The target was a DUF2141 domain-containing protein from Azospirillum.

Target sequence: MTLTLAAAGVNSAELRATIGNVKPQQGKLWVALYDGADAYKAERRFAGQILEALGTEVTAVFVGLPAGHYGIAVFQDRNGDLVLTTNMVGIPSEPYGFSGGATGSAFGPPAFDAFALEVPDGGTVTTRVPLTE

Starting minibinder sequence: PRLTRAMVEAFFFAFRWSWPITGYILTERDFRKALRNFLEDNGLADVEVTDEEYRRLYRRYRREMEARRRAAQ

All structures and outcomes described here were computed from models of the binding interface, and none was measured.

The first candidate changed Ile21 to Val in the binder's first helix. The isoleucine rested against Trp30, Ala32, Ala73 and Phe75, a hydrophobic patch on the target's strands. The edit was predicted to be deleterious, and the starting design remained the parent sequence. The valine variant could not be placed on the target with confidence, so its contacts were unknown. Valine is one carbon shorter than isoleucine and may have left the patch incompletely filled.

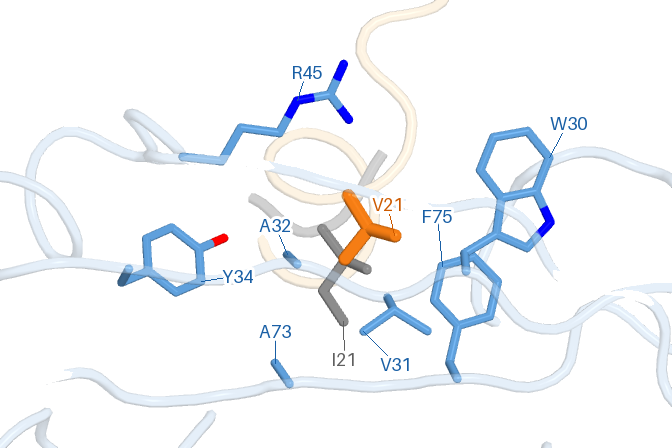
Ile21 to Val near target Trp30, Ala32, Ala73 and Phe75, with the old side chain gray, the new one orange and target residues blue. Only one of the repeated predictions is pictured each time, with dashes for its possible hydrogen bonds; the description keeps to bonds found in a majority of the models.

The next candidate combined two edits in the second helix, Lys33 to Arg and Asp41 to Ala. The lysine only grazed target Gly80, while the aspartate lay against target Thr85. This pair scored above the parent sequence and was carried forward. Arg33 formed a hydrogen bond to the backbone of Gly80, and Ala41 kept only faint contact with Thr85. Arginine's several hydrogen bond donors may suit this loop, or removing an acidic side chain may have helped, but neither edit was tested alone.

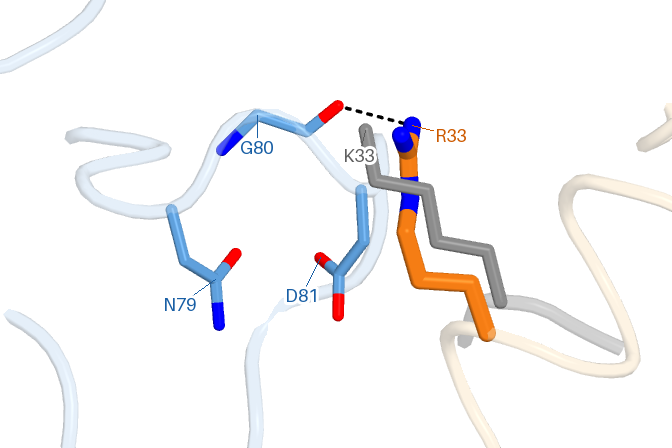
Lys33 to Arg beside target Asn79, Gly80 and Asp81.

In the first helix, Phe15 to Leu replaced an aromatic ring that leaned on target Val83. The edit was computed to be favorable and joined the parent sequence. Leucine kept the Val83 contact, although the backbones of binder Trp19 and Pro20 lost their hydrogen bonds to target Arg45. A smaller aliphatic side chain may fit more easily against the valine, but the contacts alone did not explain the gain.

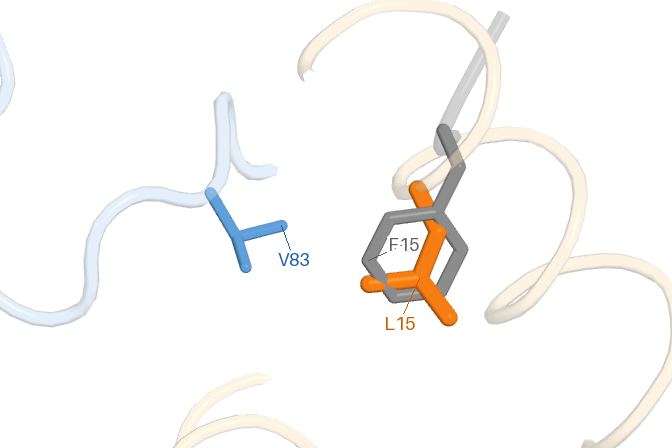
Phe15 to Leu next to target Val83.

Trp17 to Leu altered a first-helix residue that touched target Leu84, Pro92, Tyr96, Phe98, Gly108 and Pro109. The candidate scored far above the parent sequence and replaced it. Of those contacts, Leu17 retained only Pro109. One possible reading is that the bulky indole fitted among the target's residues only at a cost in strain, which leucine avoided. A side chain that touches many residues is not necessarily well accommodated by them.

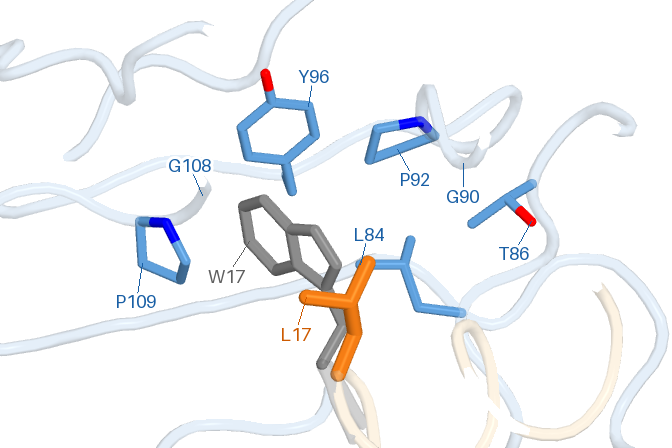
Trp17 to Leu among target Leu84, Pro92, Tyr96, Gly108 and Pro109.

Another candidate changed Phe38 to Thr in the second helix, where the ring sat against target Met88. This was computed to be unfavorable, so phenylalanine stayed. Thr38 made only glancing contact with target Thr85, Thr86 and Met88. Binder Leu44 came against Met88, but binder Asn42 lost its hydrogen bond to that residue's backbone. A short, polar side chain probably covered the methionine poorly, and threonine's branching close to the backbone is also awkward in a helix.

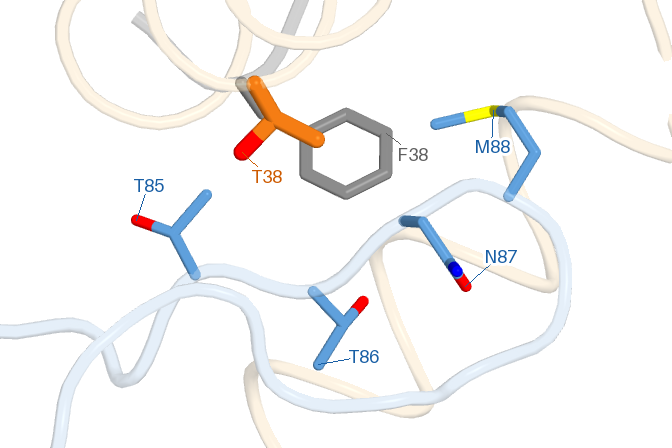
Phe38 to Thr alongside target Thr85, Thr86, Asn87 and Met88.

Phe13 to Arg and Thr22 to Asn were made together in the first helix. Phe13 contacted target Gly90, and Thr22 met the rings of target Trp30 and Phe75. The combination was predicted to be neutral and was not kept. Arg13 merely brushed target Met88, Val89 and Gly90, while Asn22 preserved both aromatic contacts and added a hydrogen bond to the backbone of target Leu82. Among other shifts, binder Ile21 exchanged target Ala32 for Val74. The new hydrogen bond may only have repaid the cost of removing an amide from water.

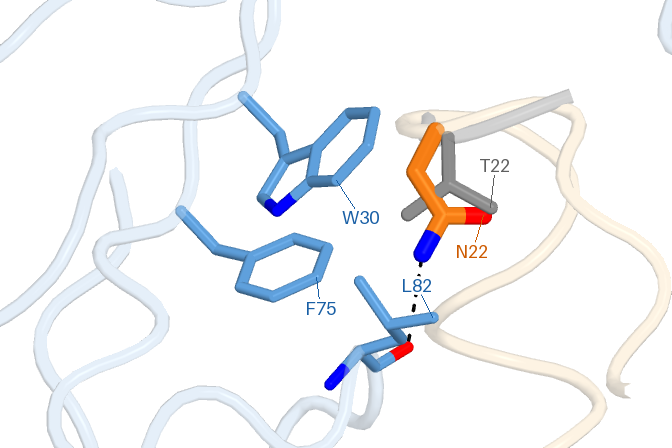
Thr22 to Asn with target Trp30, Phe75 and Leu82.

Phe13 to Arg was then made alone, again replacing the ring that lay on target Gly90. It scored about level with the parent sequence, which kept Phe13. As before, the arginine only skimmed target Met88, Val89 and Gly90. This suggested that the ring contributed little, and that the asparagine in the preceding pair had also been close to neutral.

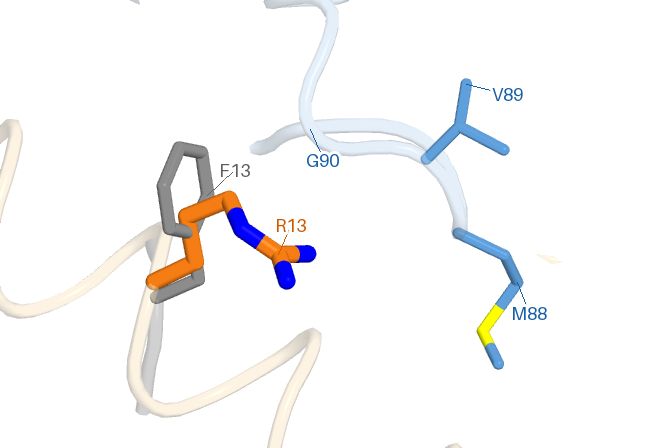
Phe13 to Arg near target Met88, Val89 and Gly90.

Near the end of the third helix, Ala72 to Asp changed a residue whose backbone was hydrogen bonded to target Arg44. The edit was predicted to be strongly deleterious and was dropped. Asp72 lacked that bond and had only marginal contact with target Ala42, Glu43 and Arg44. Although an aspartate could in principle pair with the arginine, no salt bridge appeared. Repulsion from the neighboring Glu43 may have outweighed any attraction.

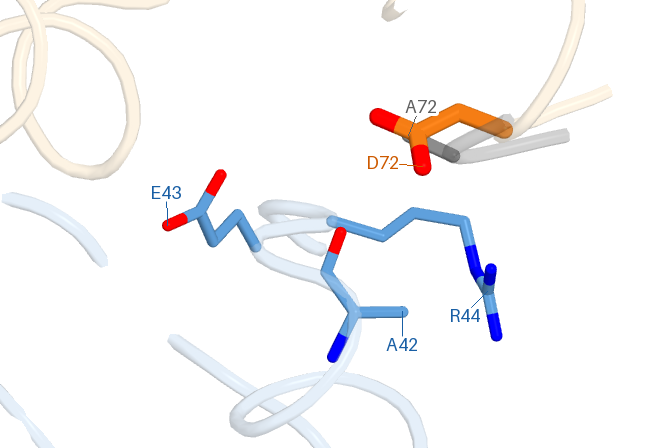
Ala72 to Asp beside target Ala42, Glu43 and Arg44.

The following candidate paired Pro20 to Arg in the first helix with Asn37 to Ser in the second. Pro20 touched target Glu43, and in this comparison its backbone bonded to both Tyr34 and Arg45 of the target. Asn37 made a hydrogen bond to target Asp81. The computed effect was neutral, leaving the parent sequence unchanged. Arg20 kept the backbone bonds and added a salt bridge to Glu43 and a hydrogen bond to target Tyr40. Ser37, however, lost the bond to Asp81, and binder Arg33 and Ala34 also slipped away from that residue. A gain at one site may have offset a loss at the other.

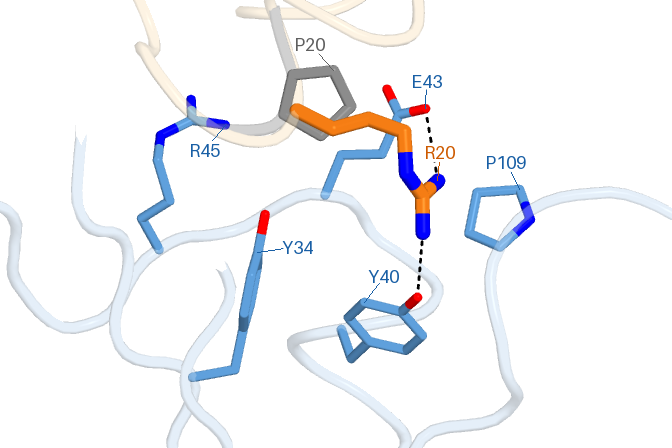
Pro20 to Arg with target Tyr34, Tyr40, Glu43 and Arg45.

Ala14 to Thr came together with Asn37 to Lys. Ala14, in the first helix, sat against target Thr86, and Asn37 held its hydrogen bond to target Asp81. The candidate scored below the parent sequence, and neither edit was retained. Thr14 kept the Thr86 contact and bonded to the backbone of target Leu84. Lys37 lay against Asp81 without a hydrogen bond or salt bridge, while binder Arg33 and Ala34 again lost contact with it. Crowding at position 14 or a looser hold on Asp81 could each have been responsible.

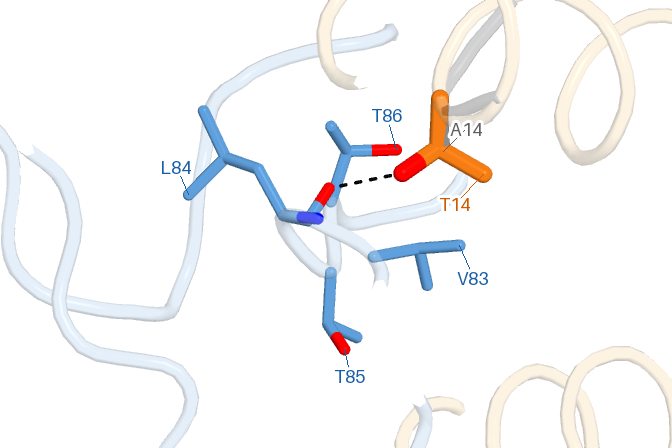
Ala14 to Thr alongside target Val83, Leu84, Thr85 and Thr86.

Next came Tyr24 to Val, in the loop after the first helix, and Asp30 to Gln, in the second helix. The tyrosine rested on target Leu82, whereas the aspartate had no consistent partner on the target. Together the edits were predicted to be beneficial, and both entered the parent sequence. Val24 now contacted target Trp30, and binder Gln30 lightly touched Leu82. Valine may have extended the hydrophobic cover over the target's strands, and glutamine removed a negative charge near the loop bearing target Asp81. Their separate contributions were unresolved.

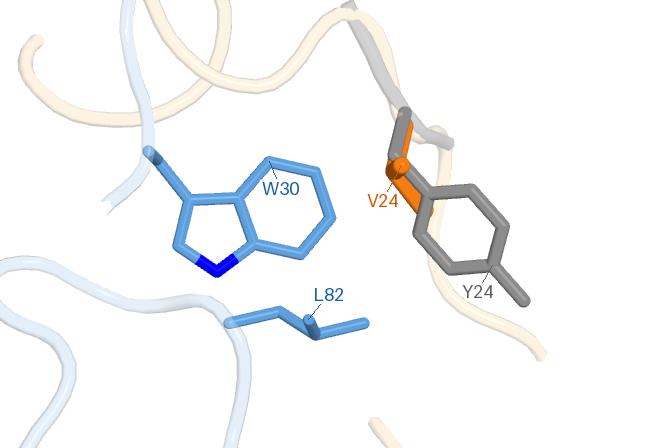
Tyr24 to Val near target Trp30 and Leu82.

In the same binder loop, Leu26 to Phe enlarged a side chain that lay against target Leu82. This was computed to be highly unfavorable, and leucine was retained. Phe26 reached both Leu82 and Val83 of the target, but binder Leu15 lost its own contact with Val83. The ring probably intruded on space its neighbor already used, so the added contact came at the expense of the existing fit.

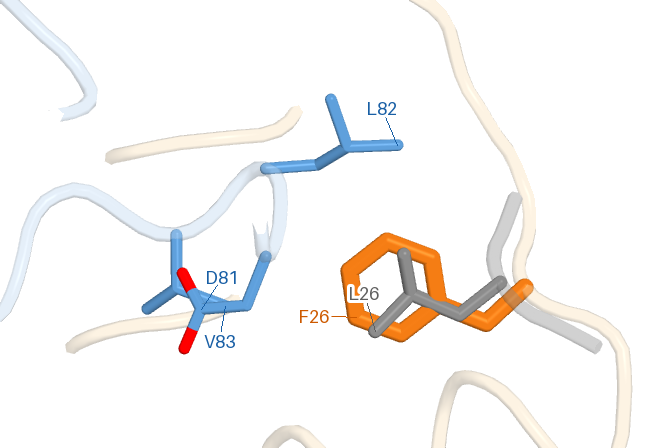
Leu26 to Phe beside target Asp81, Leu82 and Val83.

A further candidate combined Ala14 to Asp with Gln30 to Trp. The alanine touched target Thr86, and the glutamine just reached target Leu82. It scored far below the parent sequence and was set aside. Asp14 contacted target Thr85 and formed hydrogen bonds to the backbone and side chain of Thr86, while the binder's new tryptophan lay on target Asp81 and Leu82. These added contacts did not account for the decline. Partly burying a charge may have been costly, and both candidates that enlarged Ala14 fared worse, but each carried a second edit.

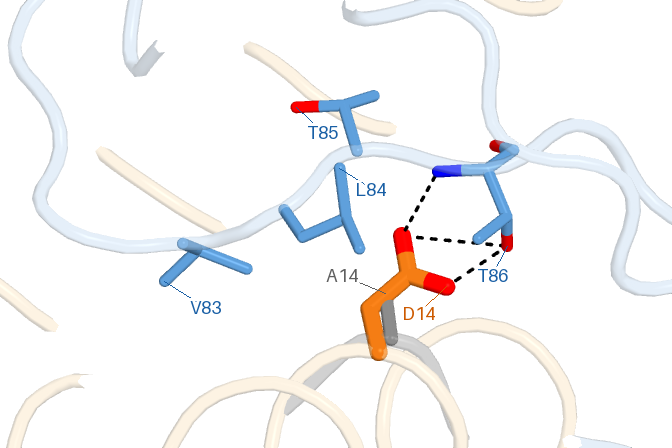
Ala14 to Asp with target Val83, Leu84, Thr85 and Thr86.

Ser18 to Trp changed a first-helix residue that touched target Val83 and made a hydrogen bond to the backbone of target Leu84. The prediction was strongly deleterious, so serine stayed. In an altered binding pose, Trp18 contacted target Leu84, Pro92, Tyr96, Gly108 and Pro109 and bonded to the backbone of target Gly90, much as Trp17 had in the starting design. Meanwhile, binder Ile21 and Thr22 both lost target Trp30, and Ile21 also lost target Ala32. Making room for the indole apparently drew the helix away from the hydrophobic patch on the strands.

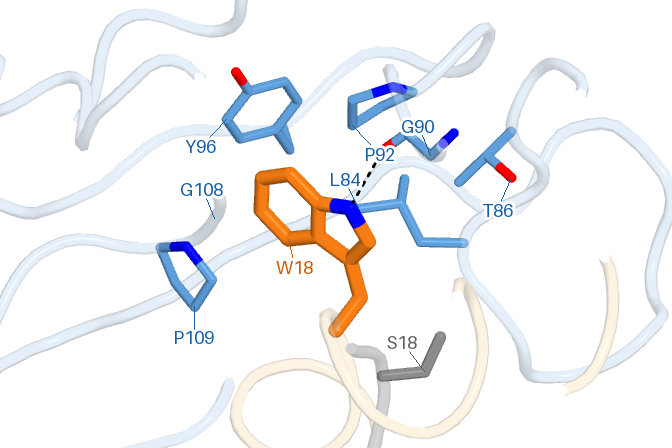
Ser18 to Trp, with the old binder laid onto the new pose, among target Leu84, Gly90, Pro92, Tyr96 and Pro109.

Phe38 to Leu revisited the second-helix ring that covered target Met88. The edit was predicted to be neutral and was not adopted. Leu38 maintained the contact, and binder Leu44 replaced binder Met7 as another partner for Met88. Set beside the threonine result, this suggested that position 38 needed a reasonably large hydrophobic side chain, though not necessarily an aromatic one.

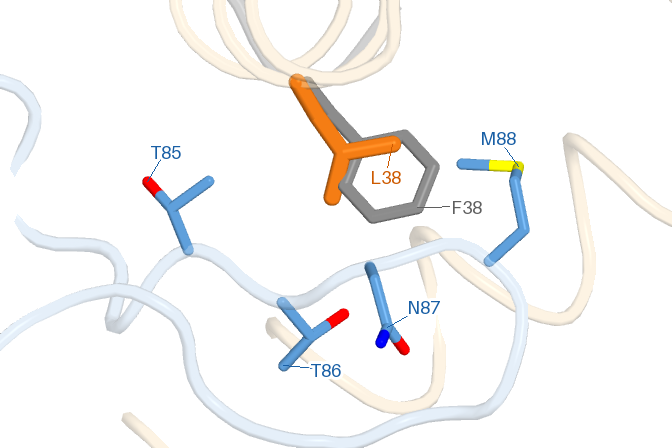
Phe38 to Leu near target Thr85, Thr86, Asn87 and Met88.

Ser18 to Met and Asn37 to Leu together replaced two hydrogen bonding residues, the serine bonded to the backbone of target Leu84 and the asparagine to target Asp81. The pair was computed to be very unfavorable, and the parent sequence stood. No reliable arrangement of the complex emerged, so new contacts could not be assigned. Neither replacement can make the original side-chain hydrogen bond, and the result was consistent with limited room at position 18, although the effects could not be separated.

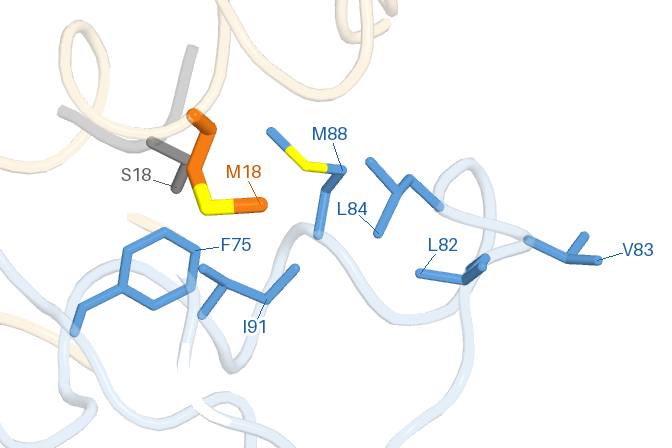
Ser18 to Met with target Phe75, Leu82, Val83 and Leu84.

The best design in the series carried Phe15 to Leu, Trp17 to Leu, Tyr24 to Val, Asp30 to Gln, Lys33 to Arg and Asp41 to Ala. It scored far above the starting design, and its interface was predicted with confidence.

Best sequence: PRLTRAMVEAFFFALRLSWPITGVILTERQFRRALRNFLEANGLADVEVTDEEYRRLYRRYRREMEARRRAAQ

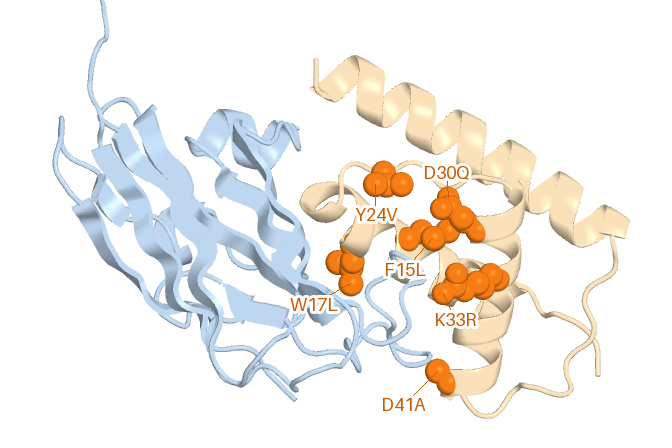
The whole final complex, with the target pale blue, the binder pale orange and the side chains that differ from the start as orange spheres.

For this target, the predictions favored a binder that covered the strand patch of Trp30, Ala32, Ala73 and Phe75 with Ile21, supported by Thr22 and Val24. Along the target loop from Leu82 to Met88, they favored hydrophobic side chains of suitable size: leucine at binder positions 15 and 26, and phenylalanine or leucine at 38. Binder position 17 did much better as a leucine against target Pro109 than as a tryptophan. The best design also kept Ala14 and Ser18 small, with the serine bonded to the target backbone.

Polar contacts completed the modelled interface. Binder Arg33 bonded to the backbone of target Asn79, binder Asn37 to target Asp81, and binder Asn42 to the backbone of target Thr86 and Met88, while binder Arg68 formed a salt bridge with target Glu43. None of these binder residues was edited in isolation, so their individual value remained uncertain. Binder position 13 tolerated either phenylalanine or arginine.

The predictions disfavored shortening Ile21, placing a small polar residue at 38, putting aspartate at 72, or using tryptophan at 17 or 18 or phenylalanine at 26. At those last three positions, the smaller side chain was favored even though the larger one touched more of the target.